Interviewer: The target is a HigA family addiction module antidote protein from an unclassified Gordonia: MHQAIHPGEILAEEFMSDLGLSPRQLAGQLGVPVGDVREIIEGRRAISLTMSQRLGKLFNQSETFWLTLQTDHDKEVSARGAGGNVETR

The starting nanobody, numbered sequentially along its chain, is: QVQLQESGGGLVQSGGSLRLSCAASRNILYFHTLGWYRQAPGNQRELVASISMMGNIKYVDSVKGRFTISRDIAENTVYLQMNSLNPEDTAVYYCKGELRHKGEKTDYWGKGTQVTVSS

Predicted complex (target, then binder):
């Protein structure tokens, strides 16, 4: 049984950890508040198109790499809540 | 549950080409690493080619310039294009996906596809 993987976990574990970036350092490089970064990596804030573009530029990824992961996560979360949620089935 | 299904193996003459496919049951961008391994009779399973989440590609030296790993995100598939095949490439080829989630590493393997290169 797998759980939906929030793109913030990928950001923290696959990118920040490998590059030795703290949330404060990453926020500085992105030009955003550190609270936004912390909320993303903790799974409390979605990655917007604008944030995806900033992250893509910083990490040499496509502009939509992170948005694609966020969209897939949101679809997976919605599918898992189908039994009680209004938005599915 | 993640499933990987290889296809495209078979018998080919030396100098020929094959393209292996590995279809995943999950968005392939989630894998820390996706790759191809092979195992000939009597040998240990060895890495052939891999592609990381960041897009970094590795090849074993013996296949460089002949094999190309690629992925198609829309089709949820990883490919191995094998050109200039020789009998030493004969092996069962396995697709492997490494998923990492909340500090846990999980490896998923396909069932393998046979590649036989005749002289």
């Amino acid at each position: 049984m797998h759980q939906a993987i929030h793109p913030g976990e990928i950001l923290a574990e696959e990118f920040m950890s490998d590059l030795g970036l703290s949330p404060r350092q990453l926020a500085g490089q992105l030009g955003v508040p550190v609270g936004d970064v912390r909320e993303i990596i903790e799974g409390r804030r979605a990655i917007s198109l604008t944030m995806s573009q900033r992250l893509g530029k910083l990490f040499n990824q496509s502009e939509t790499f992170w948005l694609t992961l966020q969209t897939d996560h949101d679809k997976e979360v919605s599918a898992r809540g189908a039994g009680g949620n209004v938005e599915t089935r | 549950q993640v499933q990987l299904q290889e296809s495209g193996g078979g018998l080919v003459q030396s100098g020929g080409s094959l393209r292996l496919s590995c279809a995943a049951s999950r968005n392939i961008l989630y894998f820390h690493t996706l790759g191809w391994y092979r195992q000939a009779p009597g040998n240990q399973r060895e890495l052939v080619a891999s592609i990381s989440m960041m897009g970094n590609i590795k090849y074993v030296d013996s296949v460089k310039g002949r094999f190309t790993i690629s992925r198609d995100i829309a089709e949820n598939t990883v490919y191995l294009q094998m050109n200039s095949l020789n009998p030493e490439d004969t092996a069962v080829y396995y697709c492997k996906g490494e998923l990492r989630h909340k500090g846990e590493k999980t490896d998923y393997w396909g069932k393998g596809t046979q590649v036989t290169v005749s002289s």

Designer: All structures and outcomes here are computed predictions, untested by experiment.

Interviewer: In the binder's CDR1, R26 forms a salt bridge with target E76. Does R26K weaken or strengthen binding?

Designer: It strengthens predicted binding and is carried forward. Lysine keeps the bridge, while binder Y30 trades a backbone hydrogen bond with target H73 for one with I5. The shorter side chain may let the loop settle differently.

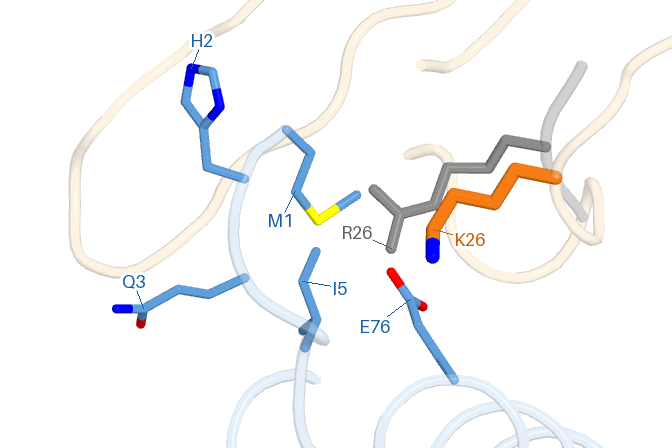
R26K near target E76, with the old side chain gray, the new one orange and target residues blue. Dashes in these pictures mark polar contacts in a single prediction; the discussion ignores those that don't recur across predictions.

Interviewer: Weaker or stronger: the binder with K26W, replacing that lysine beside target E76?

Designer: Weaker, in the prediction. Tryptophan lies against target H2 and I5, which apparently cannot repay the lost salt bridge. Binder Y30 also gains contact with target A4 but loses its hydrogen bond to L69.

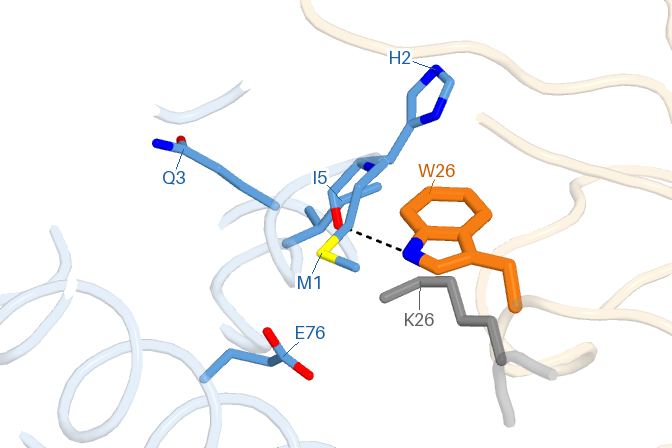
K26W with target H2, I5 and E76.

Interviewer: Binder H32 hydrogen-bonds to target E14, M53 in CDR2 rests on I10, E14 and F15, and R100 in CDR3 grazes I5, E9 and E14. Do H32R, M53V and R100W together improve on the best design so far?

Designer: No, predicted binding declines. R32 forms a salt bridge with target E14, V53 loses I10, and W100 remains peripheral. No single replacement can be blamed from this candidate.

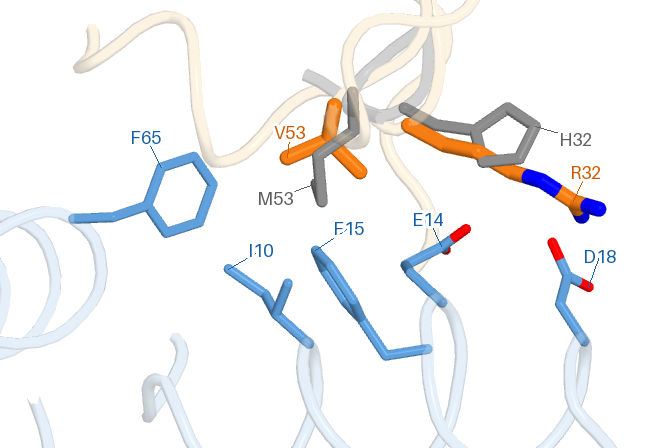
M53V and H32R with target I10, E14 and F15.

Interviewer: H101 in CDR3 touches target I5 and hydrogen-bonds to E9. Is H101L expected to enhance or reduce affinity?

Designer: It is expected to reduce it sharply, and no reliable bound arrangement emerges. Leucine cannot make that hydrogen bond, which may help anchor the loop.

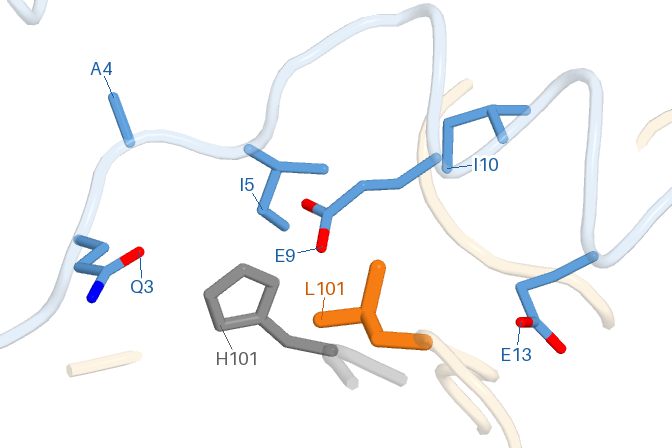
H101L with target I5 and E9.

Interviewer: Y108 in CDR3 only brushes target M1. Does Y108R reduce affinity?

Designer: Yes, predicted affinity falls steeply, and the binder's placement becomes uncertain. So faint a contact doesn't explain that; perhaps tyrosine supports the loop's shape.

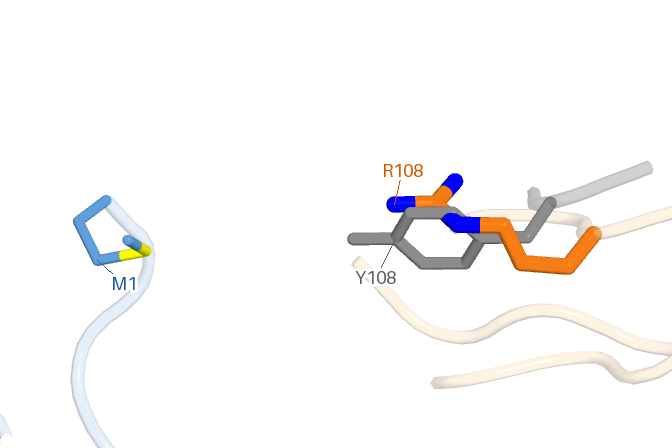
Y108R with target M1.

Interviewer: Binder K26 pairs with target E76, N27 touches D72, and Y108 skims M1. Do K26P, N27L and Y108D weaken or strengthen binding?

Designer: They weaken it in the model. L27 reaches target T68, L69 and D72, but P26 and D108 make no lasting contact. Losing the salt bridge is one plausible cost among several.

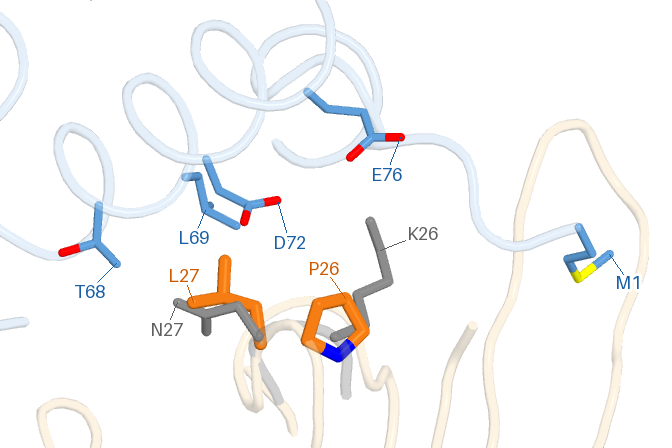
N27L and K26P with target T68, L69, D72 and E76.

Interviewer: L29 in CDR1 sits against target F65 and T68. Weaker or stronger with L29F?

Designer: Neither, by prediction, so leucine stays. Phenylalanine touches only target F65, suggesting another large hydrophobic group serves about equally well.

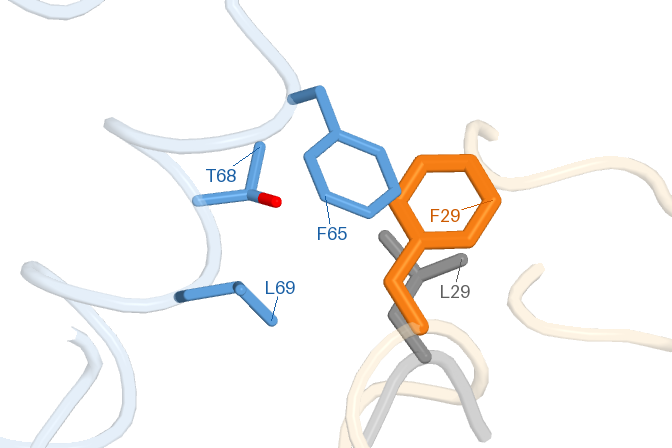
L29F with target F65, T68 and L69.

Interviewer: Back to binder Y108, at the fringe by target M1. Does Y108G improve binding?

Designer: No, computed binding declines. Glycine has no stable contact with the target, and its flexibility may loosen CDR3, consistent with a structural role for tyrosine.

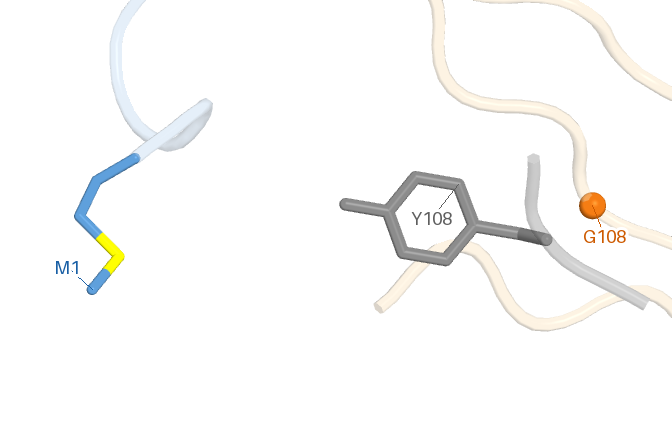
Y108G with target M1.

Interviewer: Is L29T, replacing the leucine against target F65 and T68, expected to enhance or reduce affinity?

Designer: It is expected to reduce it. Threonine touches target F65 and L69, but being smaller and more polar, it probably covers this hydrophobic patch less well than leucine or phenylalanine.

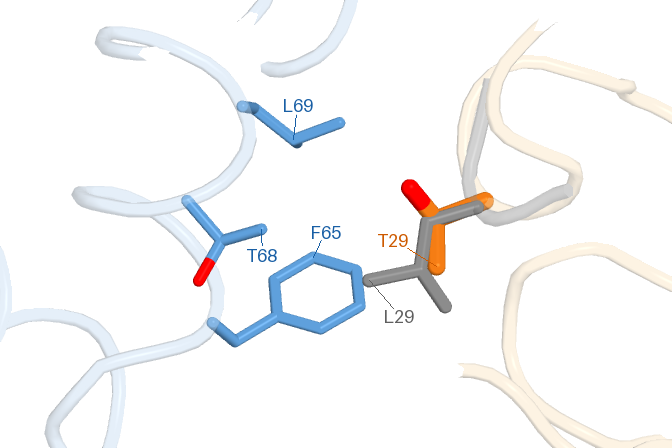
L29T with target F65, T68 and L69.

Interviewer: Binder M53 contacts target I10, E14 and F15. Does M53V alone reduce affinity?

Designer: No, it raises predicted affinity and joins K26 in the best design so far. Valine keeps target E14 and F15, and neighboring binder M54 gains E14 and D18. A compact side chain may let CDR2 sit closer.

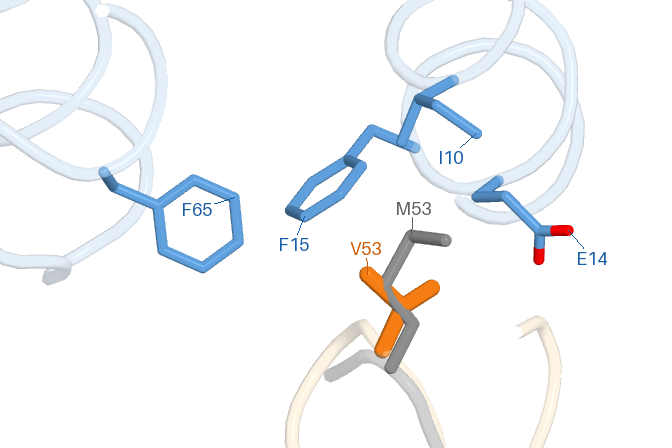
M53V with target I10, E14 and F15.

Interviewer: Binder H32 leans on and hydrogen-bonds to target E14. Does H32R alone weaken or strengthen binding?

Designer: Neither; the prediction is steady, so histidine stays. Arginine makes a salt bridge with target E14, perhaps just exchanging one good polar contact for another. That leaves R100W the likeliest liability in the earlier combination, though it is never tested alone.

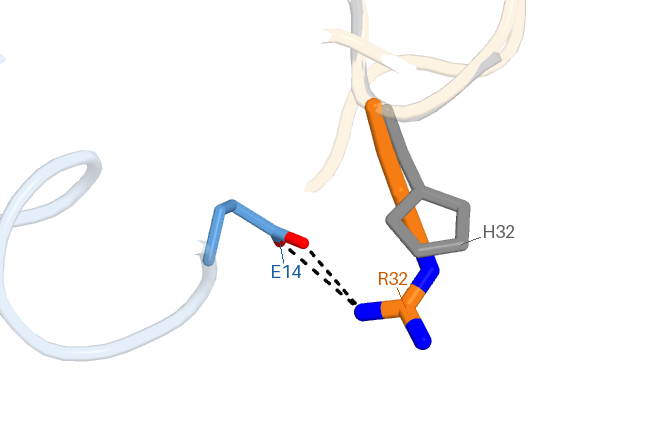
H32R with target E14.

Interviewer: Binder Y30 nestles against target I5, I10 and L69, hydrogen-bonding to the I5 and L69 backbones. H32 contacts E14, and N56 in CDR2 has no regular partner. Weaker or stronger with Y30F, H32R and N56R?

Designer: Much stronger, as modelled, and all three are carried forward. F30 gives up the hydrogen bonds but adds packing against target D72 and H73. R32 and R56 form salt bridges with target E14 and D18, and binder V53 reaches I10. Since H32R alone changes little, the gain probably involves a better-seated ring, the added charge pair, or both.

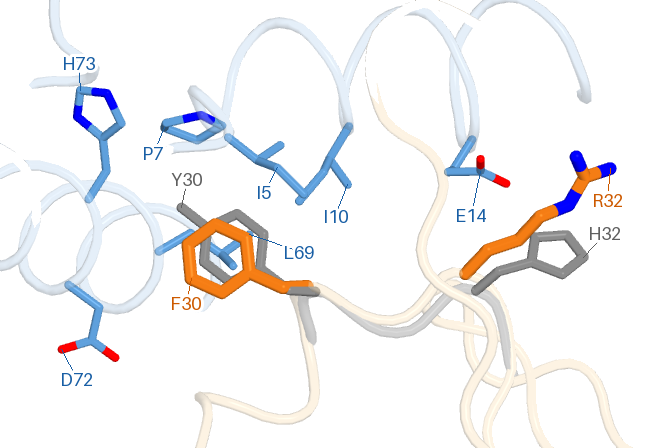
Y30F and H32R with target I5, I10, E14, L69, D72 and H73.

Interviewer: L99 in CDR3 hardly reaches target I5. Does L99I improve on the best design so far?

Designer: No, predicted binding is on a par, and leucine stays. Isoleucine is chemically similar and just as marginal to the interface.

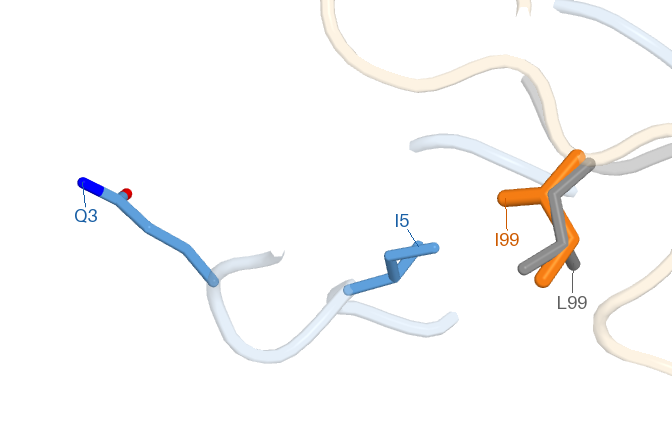
L99I with target Q3 and I5.

Interviewer: Binder H101 still touches target I5 and hydrogen-bonds to E9. Is H101R expected to enhance or reduce affinity?

Designer: It is expected to reduce it. Arginine leaves both partners for target Q3, and binder N27 loses a hydrogen bond to T68. Taken with the leucine result, this suggests the site needs histidine's compact shape as well as its polarity.

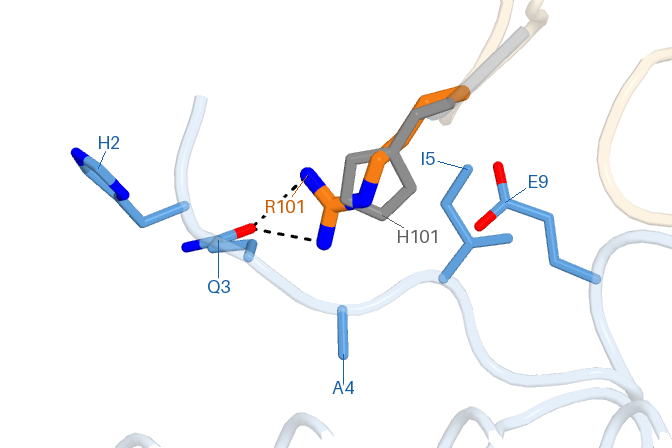
H101R with target Q3, I5 and E9.

Interviewer: Binder K102 hydrogen-bonds to target E9 through its backbone. Does K102R reduce affinity?

Designer: No, computed affinity holds level, so lysine stays. The bond survives, presumably because it doesn't depend on the side chain.

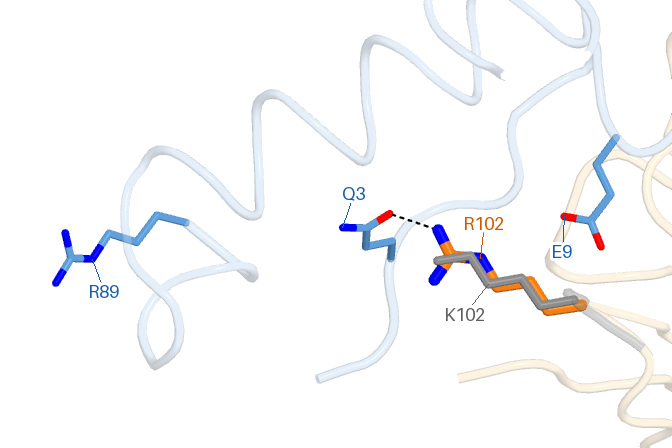
K102R with target Q3, E9 and R89.

Interviewer: Binder F30 fits among target I5, I10, L69, D72 and H73, V53 meets I10, E14 and F15, and R56 pairs with D18. Do F30Y, V53F and R56N weaken or strengthen binding?

Designer: They greatly weaken predicted binding, leaving no trustworthy complex to inspect. The restored hydroxyl, crowding at position 53 and the missing charge could each contribute.

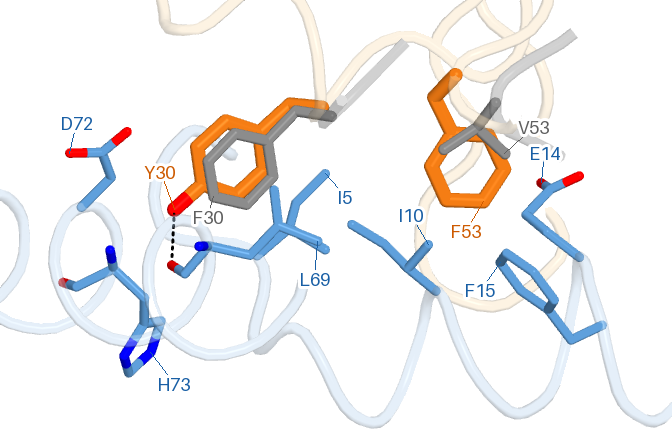
F30Y and V53F with target I5, I10, E14, F15 and L69.

Interviewer: Binder M54 covers target E14, F15, D18 and L19, with a backbone hydrogen bond to Q61. F30 holds its site by I10 and L69, and L99 grazes I5. Weaker or stronger with F30Y, M54P and L99I?

Designer: Far weaker, in the prediction. P54 loses target D18 and L19, while Y30 hydrogen-bonds to the L69 and H73 backbones but stops packing against H73. L99I alone is neutral, so suspicion falls on the other two.

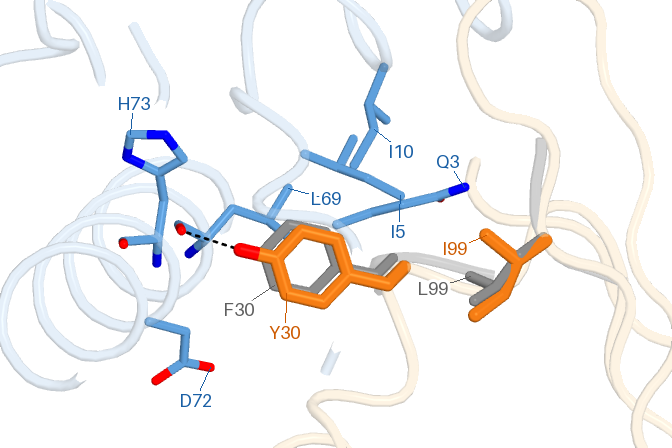
F30Y and L99I with target I5, I10, L69 and H73.

Interviewer: Binder K26 and R32 pair with target E76 and E14, and F30 spans I5, I10, L69, D72 and H73. Do K26R, F30Y and R32H improve binding?

Designer: No, modelled binding declines heavily. R26 keeps its bridge and H32 hydrogen-bonds to target E14. Y30 regains backbone hydrogen bonds but loses target D72 and H73, and binder V53 loses I10. With R56 still present, that arginine seems insufficient by itself.

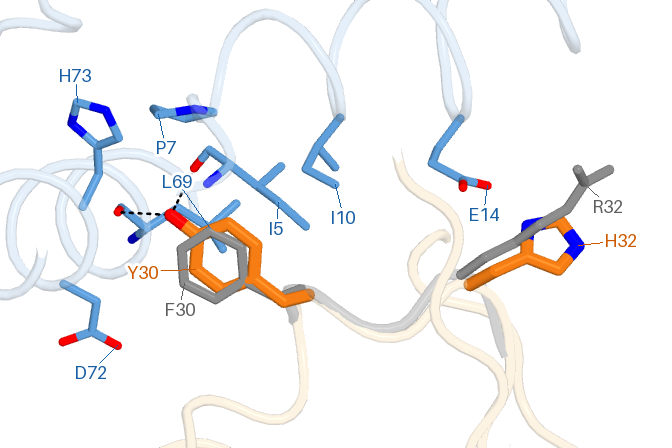
F30Y and R32H with target I5, I10, E14, L69, D72 and H73.

Interviewer: Binder R32 and R56 form salt bridges with target E14 and D18, while Y108 now has no persistent contact. Are R32L, R56G and Y108S expected to enhance or reduce affinity?

Designer: They are expected to reduce it severely, with no dependable binding position. Both bridges become impossible, but replacing Y108 is costly even alone, so the causes can't be separated.

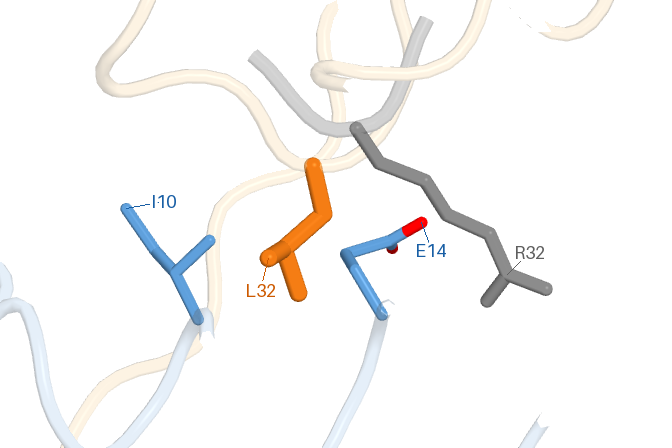
R32L with target I10 and E14.

Interviewer: Which design comes out best overall?

Designer: The one carrying R26K, Y30F, H32R, M53V and N56R, predicted to bind far better than the start: QVQLQESGGGLVQSGGSLRLSCAASKNILFFRTLGWYRQAPGNQRELVASISVMGRIKYVDSVKGRFTISRDIAENTVYLQMNSLNPEDTAVYYCKGELRHKGEKTDYWGKGTQVTVSS

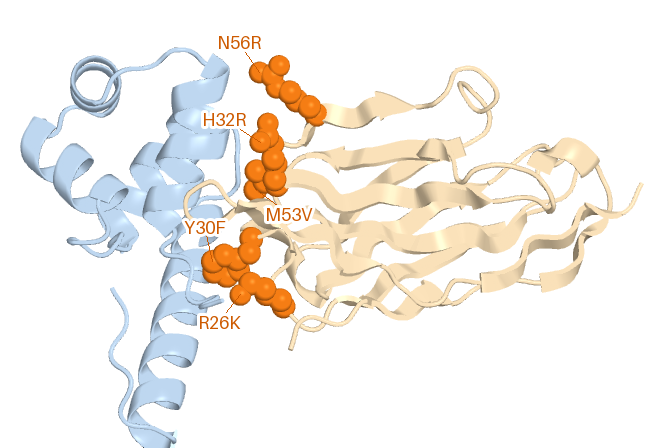
The whole final complex, with the target pale blue, the binder pale orange and side chains that differ from the start as orange spheres.

Interviewer: What does this target want from a binder?

Designer: The predictions favor hydrophobic packing flanked by positive charges. Binder F30 lies among target I5, I10 and L69, a large hydrophobic residue at 29 covers F65, and compact V53 works beside M54 at F15. Binder K26, R32 and R56 meet target E76, E14 and D18, although the individual contributions of F30, R32 and R56 remain unresolved. Binder H101 and the backbone at 102 hold target E9.

They disfavor tryptophan at binder position 26, threonine at 29, leucine or arginine at 101, and combinations restoring tyrosine at 30. They also favor keeping Y108, despite its minimal contact with the target.